# A helical minibinder against a Pseudomonas CHAD domain-containing protein

Target, a CHAD domain-containing protein from Pseudomonas: MSAMLDDLIAQVLKLEIQLISARARLEASTDDEALHDLRINLRRLRSLLRPLRGLPVADVLIEAARELGRITTPLRDLEVLIAELARHHHERLAEPRRLRLRQGCREVLQAPALERLFQVLDAWPQLLRLSAREGLLEQPRKRIRKRLLKDWARLEQALADPAHDRHALRLLIKRARYGADAYPGVVEVPERTRRLLKGAQDALGKWHDRLQWLATAEREPDLAPRTRAWSTALHAAELRADRVLEKLQARLG

Starting binder, 88 residues: MSEEIEEELREIIEELAQEVKEMAEELEEMVEELISSSSSSFTPEESEAKLDAFLKKKRELKRILKRLKNYVELLKEAEKRNEEEDKR

Computed backbone of the complex, before any changes:
Amino acid sequence: MSAMLDDLIAQVLKLEIQLISARARLEASTDDEALHDLRINLRRLRSLLRPLRGLPVADVLIEAARELGRITTPLRDLEVLIAELARHHHERLAEPRRLRLRQGCREVLQAPALERLFQVLDAWPQLLRLSAREGLLEQPRKRIRKRLLKDWARLEQALADPAHDRHALRLLIKRARYGADAYPGVVEVPERTRRLLKGAQDALGKWHDRLQWLATAEREPDLAPRTRAWSTALHAAELRADRVLEKLQARLG
Amino acid sequence: MSEEIEEELREIIEELAQEVKEMAEELEEMVEELISSSSSSFTPEESEAKLDAFLKKKRELKRILKRLKNYVELLKEAEKRNEEEDKR
Repeated sequence: MSAMLDDLIAQVLKLEIQLISARARLEASTDDEALHDLRINLRRLRSLLRPLRGLPVADVLIEAARELGRITTPLRDLEVLIAELARHHHERLAEPRRLRLRQGCREVLQAPALERLFQVLDAWPQLLRLSAREGLLEQPRKRIRKRLLKDWARLEQALADPAHDRHALRLLIKRARYGADAYPGVVEVPERTRRLLKGAQDALGKWHDRLQWLATAEREPDLAPRTRAWSTALHAAELRADRVLEKLQARLG
Repeated sequence: MSEEIEEELREIIEELAQEVKEMAEELEEMVEELISSSSSSFTPEESEAKLDAFLKKKRELKRILKRLKNYVELLKEAEKRNEEEDKR
């Protein structure tokens, strides 16, 4: 019990430090990876807390992290689009979007959600210990394992479904992967399965990005000339994702 | 001359960002020590001292972040002045 709580506190402290470091780099505008690192560490925090959803001490941190996630997701999408435009030498299209990205990052740094998250993070280790002393955290390892196994069962069911909803599978694969990464001693994933999950996530990510680029082109007319190339890329990404999902289904059974 | 002020502010901002990075790395090492000590023979006094040292250094890190934010605001003001001068 106390070893599990101590480990959980340590992981949250580590993530807080990593978020402070990424925030400082974003403030300083000294490198292009700061937003990415902020989002990666925010994702890790959310994955750590997800099996604890429903407990008041976890829900306060989950909500704070969710709000910051909501305001940063459009910036990640914009970042990916900028990289695509630059890779194909469309700098006239990329440059206005770089300006929008810079402004969006400044807004994140001024957002109450950012300060709220750090306030909750600072208080959270003590809140967790207090909740445990008052009996509000019964059998936390058992709860975490049960929730992780449930996500795996949902993934297996969705893979077996002939409808193969790619959007649902993308979410379920991420949940299974990130949950296993957050709690490596609780659910063991064979290396072969781990590689197939990574391949599936990568393929579905490319499929999702191309969907998003096409949707953006419907809203932003200067992108319309990209539509034919992106439609072709979307079709190719669909076929690749389906092939990888078949391999994953065969592995999981 | 006003470009020299901007350059000096950028250098200070980069140094503070590097200091945050270095302190964050130290704090991560201290977290690893806290995890290791949960299975060790540290006395309660030794464990409490390690936590106090961690919390003290985290407060230092937050103070540096606050200073970094202040210098970023100074840089924004300096950039505004230069844009107004360029319009003349």

The site is mostly helical. Binder helices 1 and 3 cover a nonpolar strip formed by target A10, L13, I17, I20, A24 and A28. Along its borders, binder E32 pairs with target K14, and binder lysines reach target E16, E115 and D122.

All structures and outcomes here come from computation, not from experiment. Each trial mutates the best binder so far, called the reference, and is compared with it. The starting binder is the first reference.

## Along the nonpolar strip

Problem 1. How does the binder respond to E32D with L61I?

Solution. Predicted binding is about the same, so the reference stays. On helix 1, the shorter D32 keeps the salt bridge to target K14. On helix 3, I61 rests against target I20 as leucine does. Each mutation preserves both chemistry and partner, which probably explains the tolerance.

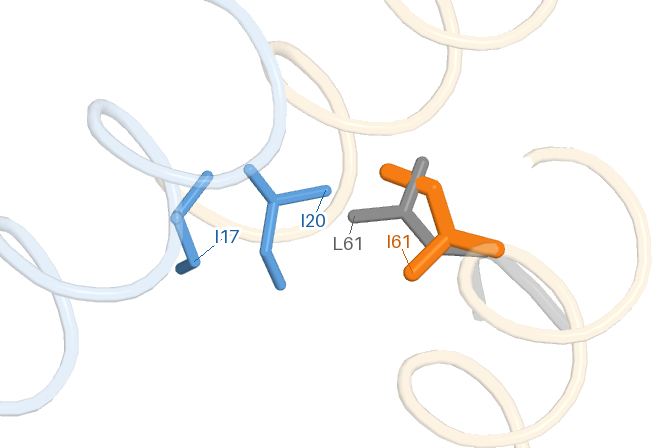
L61I beside target I17 and I20, with the old side chain gray, the new one orange and target residues blue. The close-ups each come from a single predicted structure, whose polar contacts are dashed; some don't hold up in repeat predictions, and the text doesn't count them.

Problem 2. What do A24V and V72R do together?

Solution. The pair is predicted to be harmful. On helix 1, binder A24 only grazes target I17 and S21, whereas valine presses against them. On helix 3, R72 turns a marginal contact with target E27 into a salt bridge. Binder K58, meanwhile, leaves target I17. Valine may crowd a tight spot, but the added contacts do not themselves explain the decline.

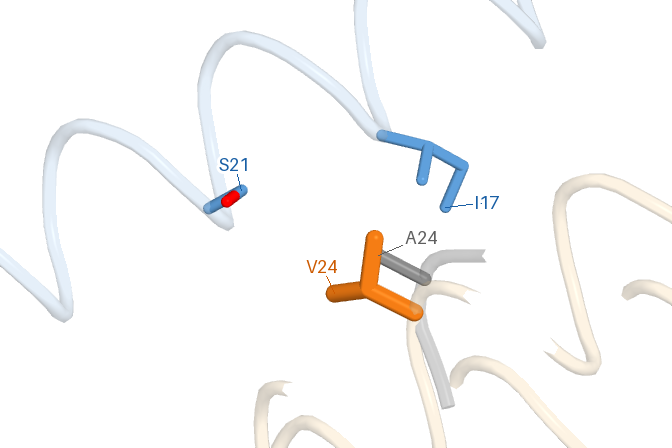
A24V with target I17 and S21.

Problem 3. What follows from combining V20E and L68K?

Solution. Predicted binding is far weaker. Binder V20 and L68 close over target A24 from helices 1 and 3, and their charged replacements scarcely reach it. The binder shifts, parting its I13 from target A28 and its L61 from target I20. An alanine methyl group cannot compensate a charge for lost water, a likely reason this patch suits nonpolar partners.

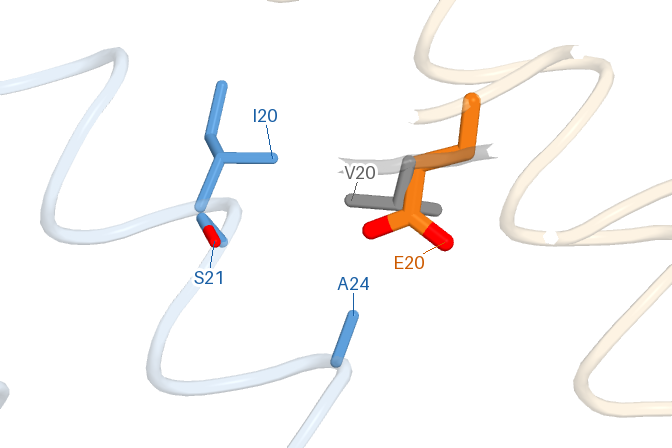
V20E near target I20, S21 and A24.

Problem 4. How do L61A and L68F, both on helix 3, affect the design?

Solution. It is much less likely to bind, by the model. In the reference, L61 covers target I20 and L68 covers target A24, but the variant cannot be placed reliably on the target. Alanine may leave a hollow, or phenylalanine may be too bulky, and the trial cannot separate the two.

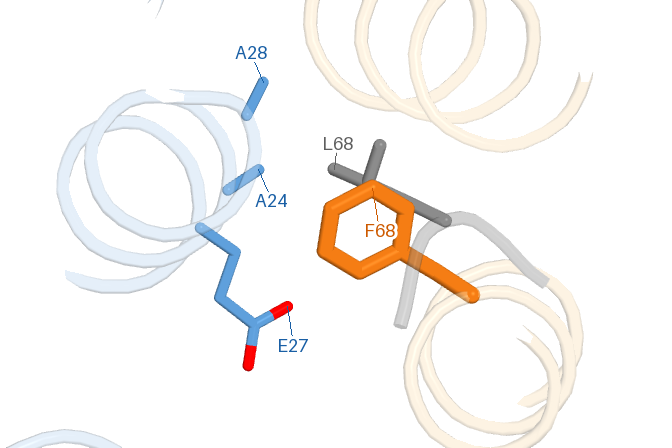
L68F with target A24, E27 and A28.

Problem 5. What happens when L27G accompanies L68K?

Solution. The variant underperforms severely in silico. Binder L27, on helix 1, normally lies against target I17, and binder L68 against target A24, but now no dependable bound arrangement emerges. Glycine removes a side chain and tends to loosen helices, while lysine brings charge to a nonpolar patch. Either could contribute.

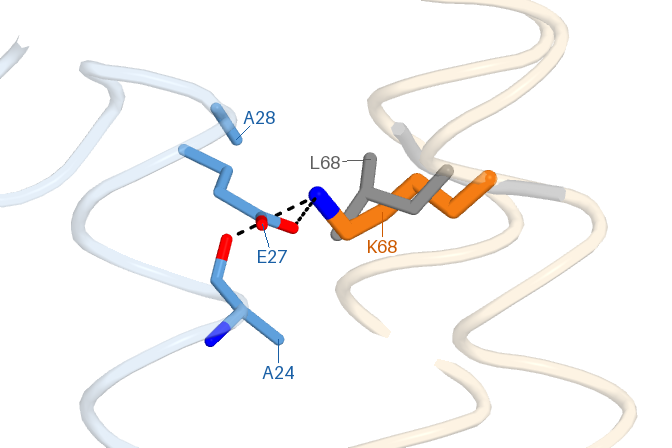
L68K with target A24, E27 and A28.

## The loop at target T30 and the surface around target L13

Problem 6. What is the effect of A17D with E73L?

Solution. This design is expected to be a weaker binder. On helix 1, binder A17 just brushes target A28, while aspartate contacts target A28 and T30 and hydrogen-bonds to the latter. On helix 3, E73L gives up a faint contact with target Q110. Partly burying the aspartate may cost more than its hydrogen bond returns, though neither mutation is tested alone.

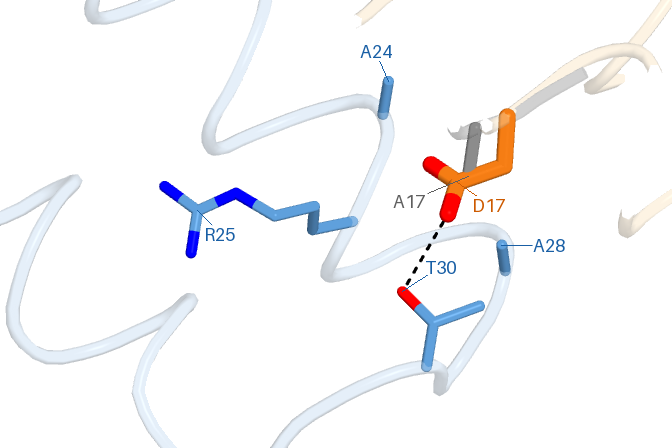
A17D among target A24, R25, A28 and T30.

Problem 7. How does helix 1 respond to L27Y and V31M?

Solution. The mutations are predicted to be harmless but bring no gain, and neither is kept. Binder Y27 retains the leucine's contact with target I17. Binder M31 reaches beyond the valine's partner, target A10, to target L13 and K14. Both positions seem to have room for larger uncharged side chains.

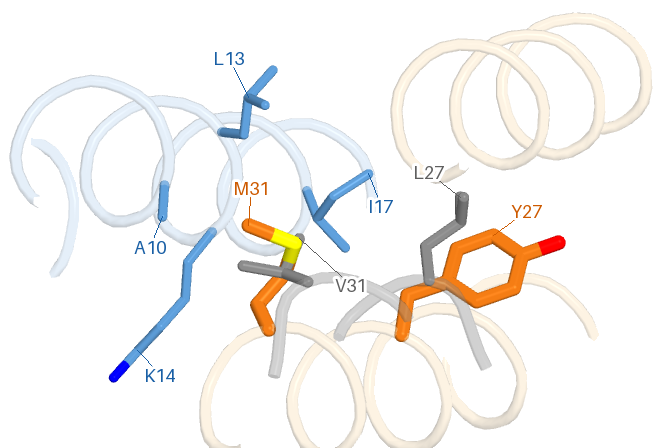
V31M and L27Y with target A10, L13, K14 and I17.

Problem 8. What if V31M is paired with K76D instead?

Solution. The variant performs on a par with the reference in silico and is not adopted. Methionine again spans target A10 and L13, while K76D, on helix 3, removes a glancing contact with target R106. In both pairings, the methionine's wider reach comes without an evident benefit.

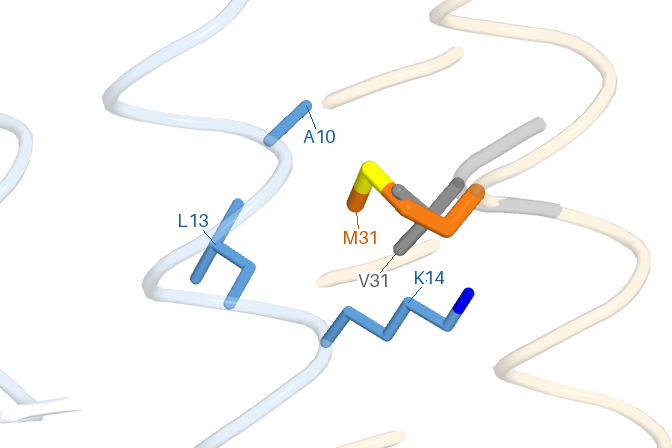
V31M beside target A10, L13 and K14.

Problem 9. How does a binder carrying A17K and F54Y fare?

Solution. It is expected to be a far weaker binder. Binder K17 reaches target T30, and Y54, on helix 3, keeps the phenylalanine's contacts with target L13 and I17. However, binder I13, V20 and K58 lose their packing against target A28, A24 and I17, respectively. A large charged residue at position 17 may fit poorly, consistent with trial 6, but burying the tyrosine hydroxyl could also be costly.

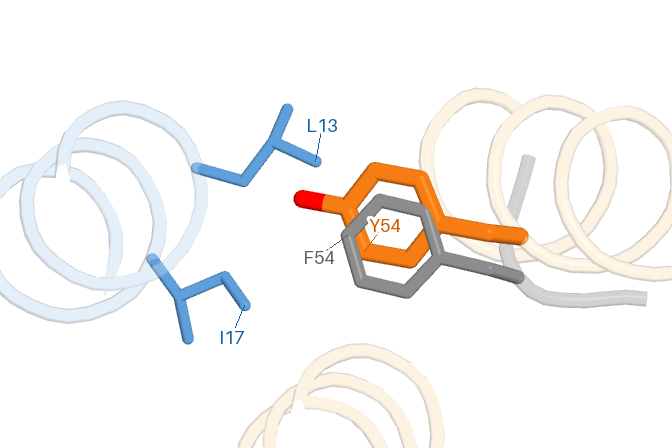
F54Y against target L13 and I17.

Problem 10. What comes of introducing I35F and L51F?

Solution. Predicted binding is stronger, and this design becomes the reference. On helix 1, I35 contacts target A10, whereas F35 spreads across target D6, I9, A10 and L13. On helix 3, F51 only skims target L13 and R129, much as leucine skims the latter. Binder E28 also gains contact with target I17 and a hydrogen bond to target Q18. The broad ring at position 35 plausibly covers more nonpolar surface, although the gain belongs to the pair.

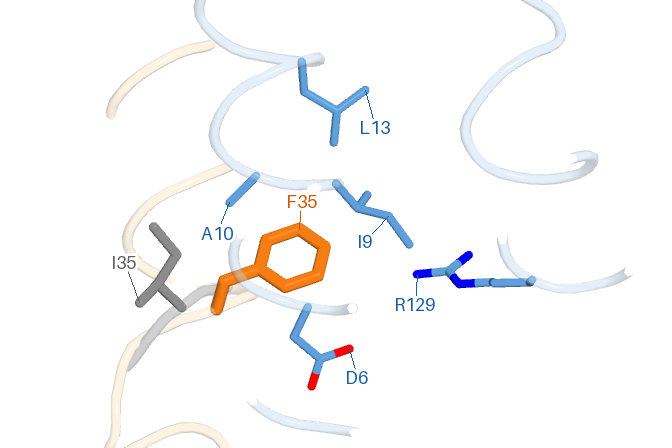
I35F with target D6, I9, A10, L13 and R129.

## Around target I17 and I20

Problem 11. With F35 and F51 in place, what do E28I and L61I do?

Solution. The variant outperforms the reference in silico and replaces it. On helix 1, E28 touches target I17 and hydrogen-bonds to target Q18. Isoleucine gives up that bond and settles against target K14 and I17. Binder I61 stays on target I20, and binder K58 regains a contact with target I17 that was lost in trial 10.

A nonpolar residue at position 28 may better match target I17 and the hydrocarbon stem of target K14. Since L61I is part of a neutral pair in trial 1, E28I is the likelier contributor, but it is not isolated. Both are carried forward.

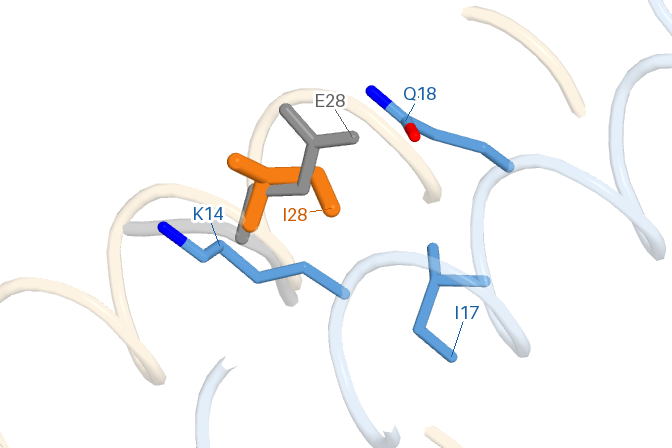
E28I beside target K14, I17 and Q18.

Problem 12. How do K21L and L65I compare with this reference?

Solution. Predicted binding is essentially unchanged, and the reference stands. On helix 1, K21 hardly meets target S21, while leucine leans on target R25. On helix 3, I65 preserves the contact with target A24. Binder L68 picks up target A28, but binder K69 loses its salt bridge to target E115, so gains and losses may cancel.

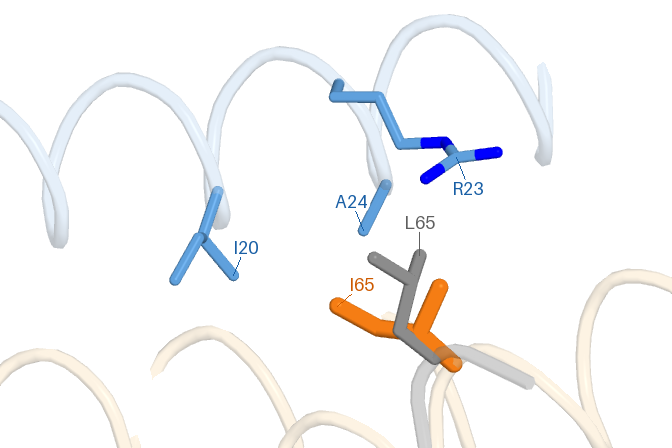
L65I near target I20, R23 and A24.

Problem 13. What results from E32D together with K62L?

Solution. The design is about as likely to bind, by the model, and is not carried forward. Binder D32 again pairs with target K14. On helix 3, L62 keeps the lysine's contact with target I20 but forfeits its salt bridges to target E16 and D122. These appear dispensable, perhaps because binder K58 engages the same acids.

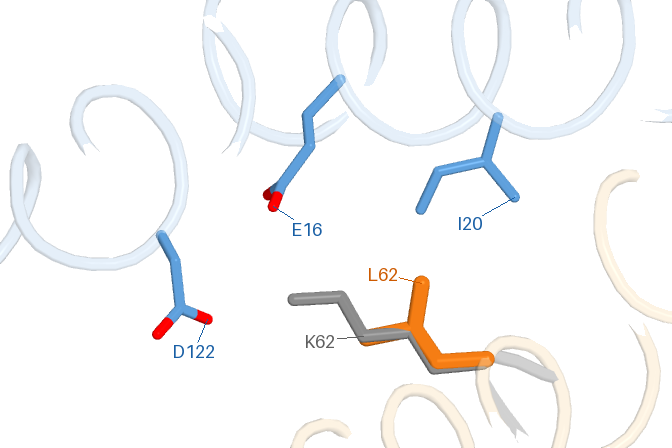
K62L with target E16, I20 and D122.

Problem 14. What happens when K21L is combined with A24D?

Solution. The combination underperforms in silico. Binder L21 contacts target S21 and R25. Binder D24, replacing a lightly touching alanine, meets target I17 and I20 and hydrogen-bonds to the side chain and backbone of target S21. Yet binder K58 and I61 come away from target I17 and I20, respectively. Because K21L is tolerated in trial 12, suspicion falls on the aspartate, which may wedge bulk and charge into the nonpolar strip.

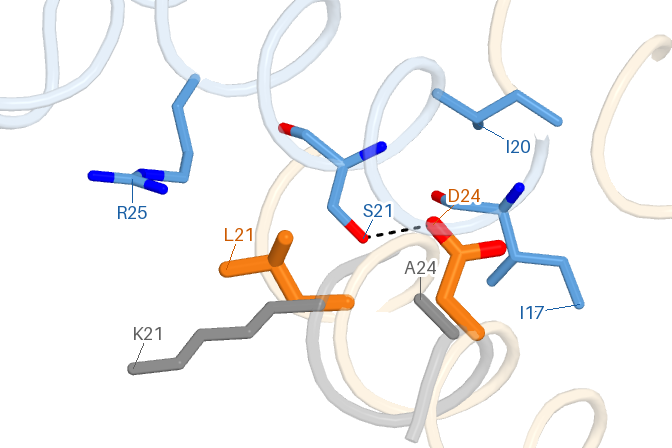
A24D and K21L among target I17, I20, S21 and R25.

## Binder helix 1, from rim to centre

Problem 15. What is the effect of the charge reversals R10E and E14R?

Solution. They are predicted to be harmless, and the reference is retained. Binder position 10 has no lasting target contact with either side chain. Binder E14 lies against target T30, which arginine only grazes. These rim positions probably see enough solvent to accept either charge.

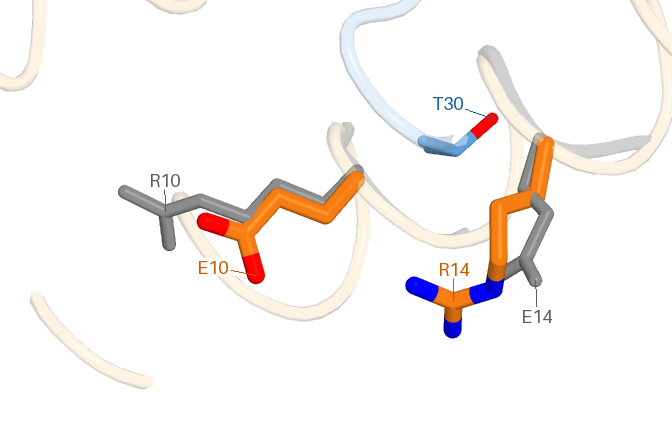
E14R and R10E with target T30.

Problem 16. How does the design respond to V20I and A24S?

Solution. It is expected to bind about as well, so neither mutation is kept. Binder I20 covers target A24 as valine does. Binder S24, like alanine, sits at the edge of contact with target I17 and S21. In contrast to trials 2, 3 and 14, position 20 stays nonpolar and position 24 stays small, which may be what matters.

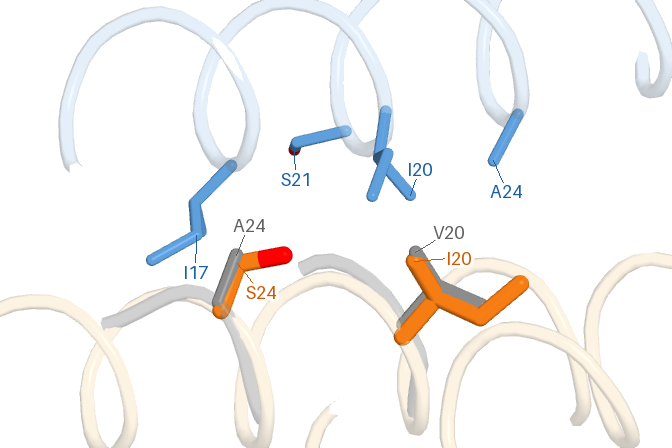
V20I and A24S with target I17, I20, S21 and A24.

Problem 17. What do K21H and L27K do to the design?

Solution. They are predicted to be very harmful, and the reference stays. Binder H21, like lysine, has little contact with target S21. Binder K27 still lies against target I17, though binder K58 loses that contact. The same loss occurs in neutral trials, so contacts alone do not explain the drop. A plausible cause is the charge of binder K27 in a nonpolar spot that accepts leucine or tyrosine.

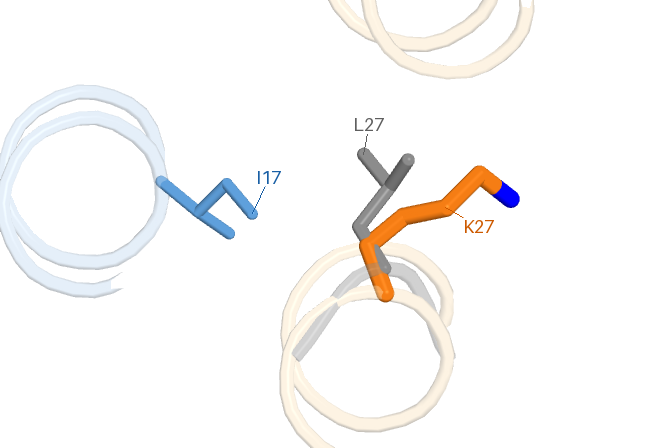
L27K against target I17.

## The whole interface

The best design is the reference from trial 11, carrying E28I, I35F, L51F and L61I. Its predicted binding is far stronger than that of the starting binder, and its interface is modelled with confidence.

Final binder: MSEEIEEELREIIEELAQEVKEMAEELIEMVEELFSSSSSSFTPEESEAKFDAFLKKKREIKRILKRLKNYVELLKEAEKRNEEEDKR

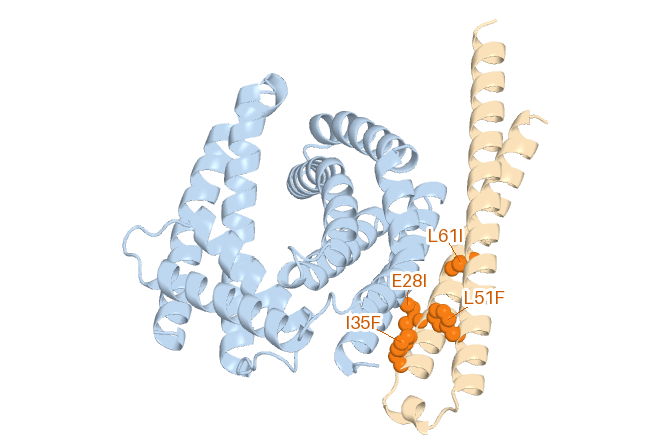
The final complex, with the target pale blue, the binder pale orange and side chains that differ from the start as orange spheres.

The predictions favor continuous nonpolar cover of the target's strip. On binder helix 1, I13 and V20 cover target A28 and A24, L27 and I28 meet target I17, and V31 and an aromatic F35 cover the area around target A10 and L13. On binder helix 3, F54 lies over target L13 and I17, leucine or isoleucine at 61 meets target I20, and the aliphatic L65 and L68 meet target A24.

Small side chains are favored at binder positions 17 and 24: alanine at the first, and alanine or serine at the second. At the borders, either acid at binder position 32 pairs with target K14, and binder K58 pairs with target E16 and D122. Binder positions 10, 14, 21 and 62 appear more permissive.

Because the mutations come in pairs, advice on single positions remains an inference. The predictions argue against charge at binder positions 17, 20, 24, 27 and 68, and against cutting back the side chains at 27 and 61. They also suggest caution with F54Y and L68F. Above all, they favor a snug nonpolar fit over extra hydrogen bonds or salt bridges that come at its expense.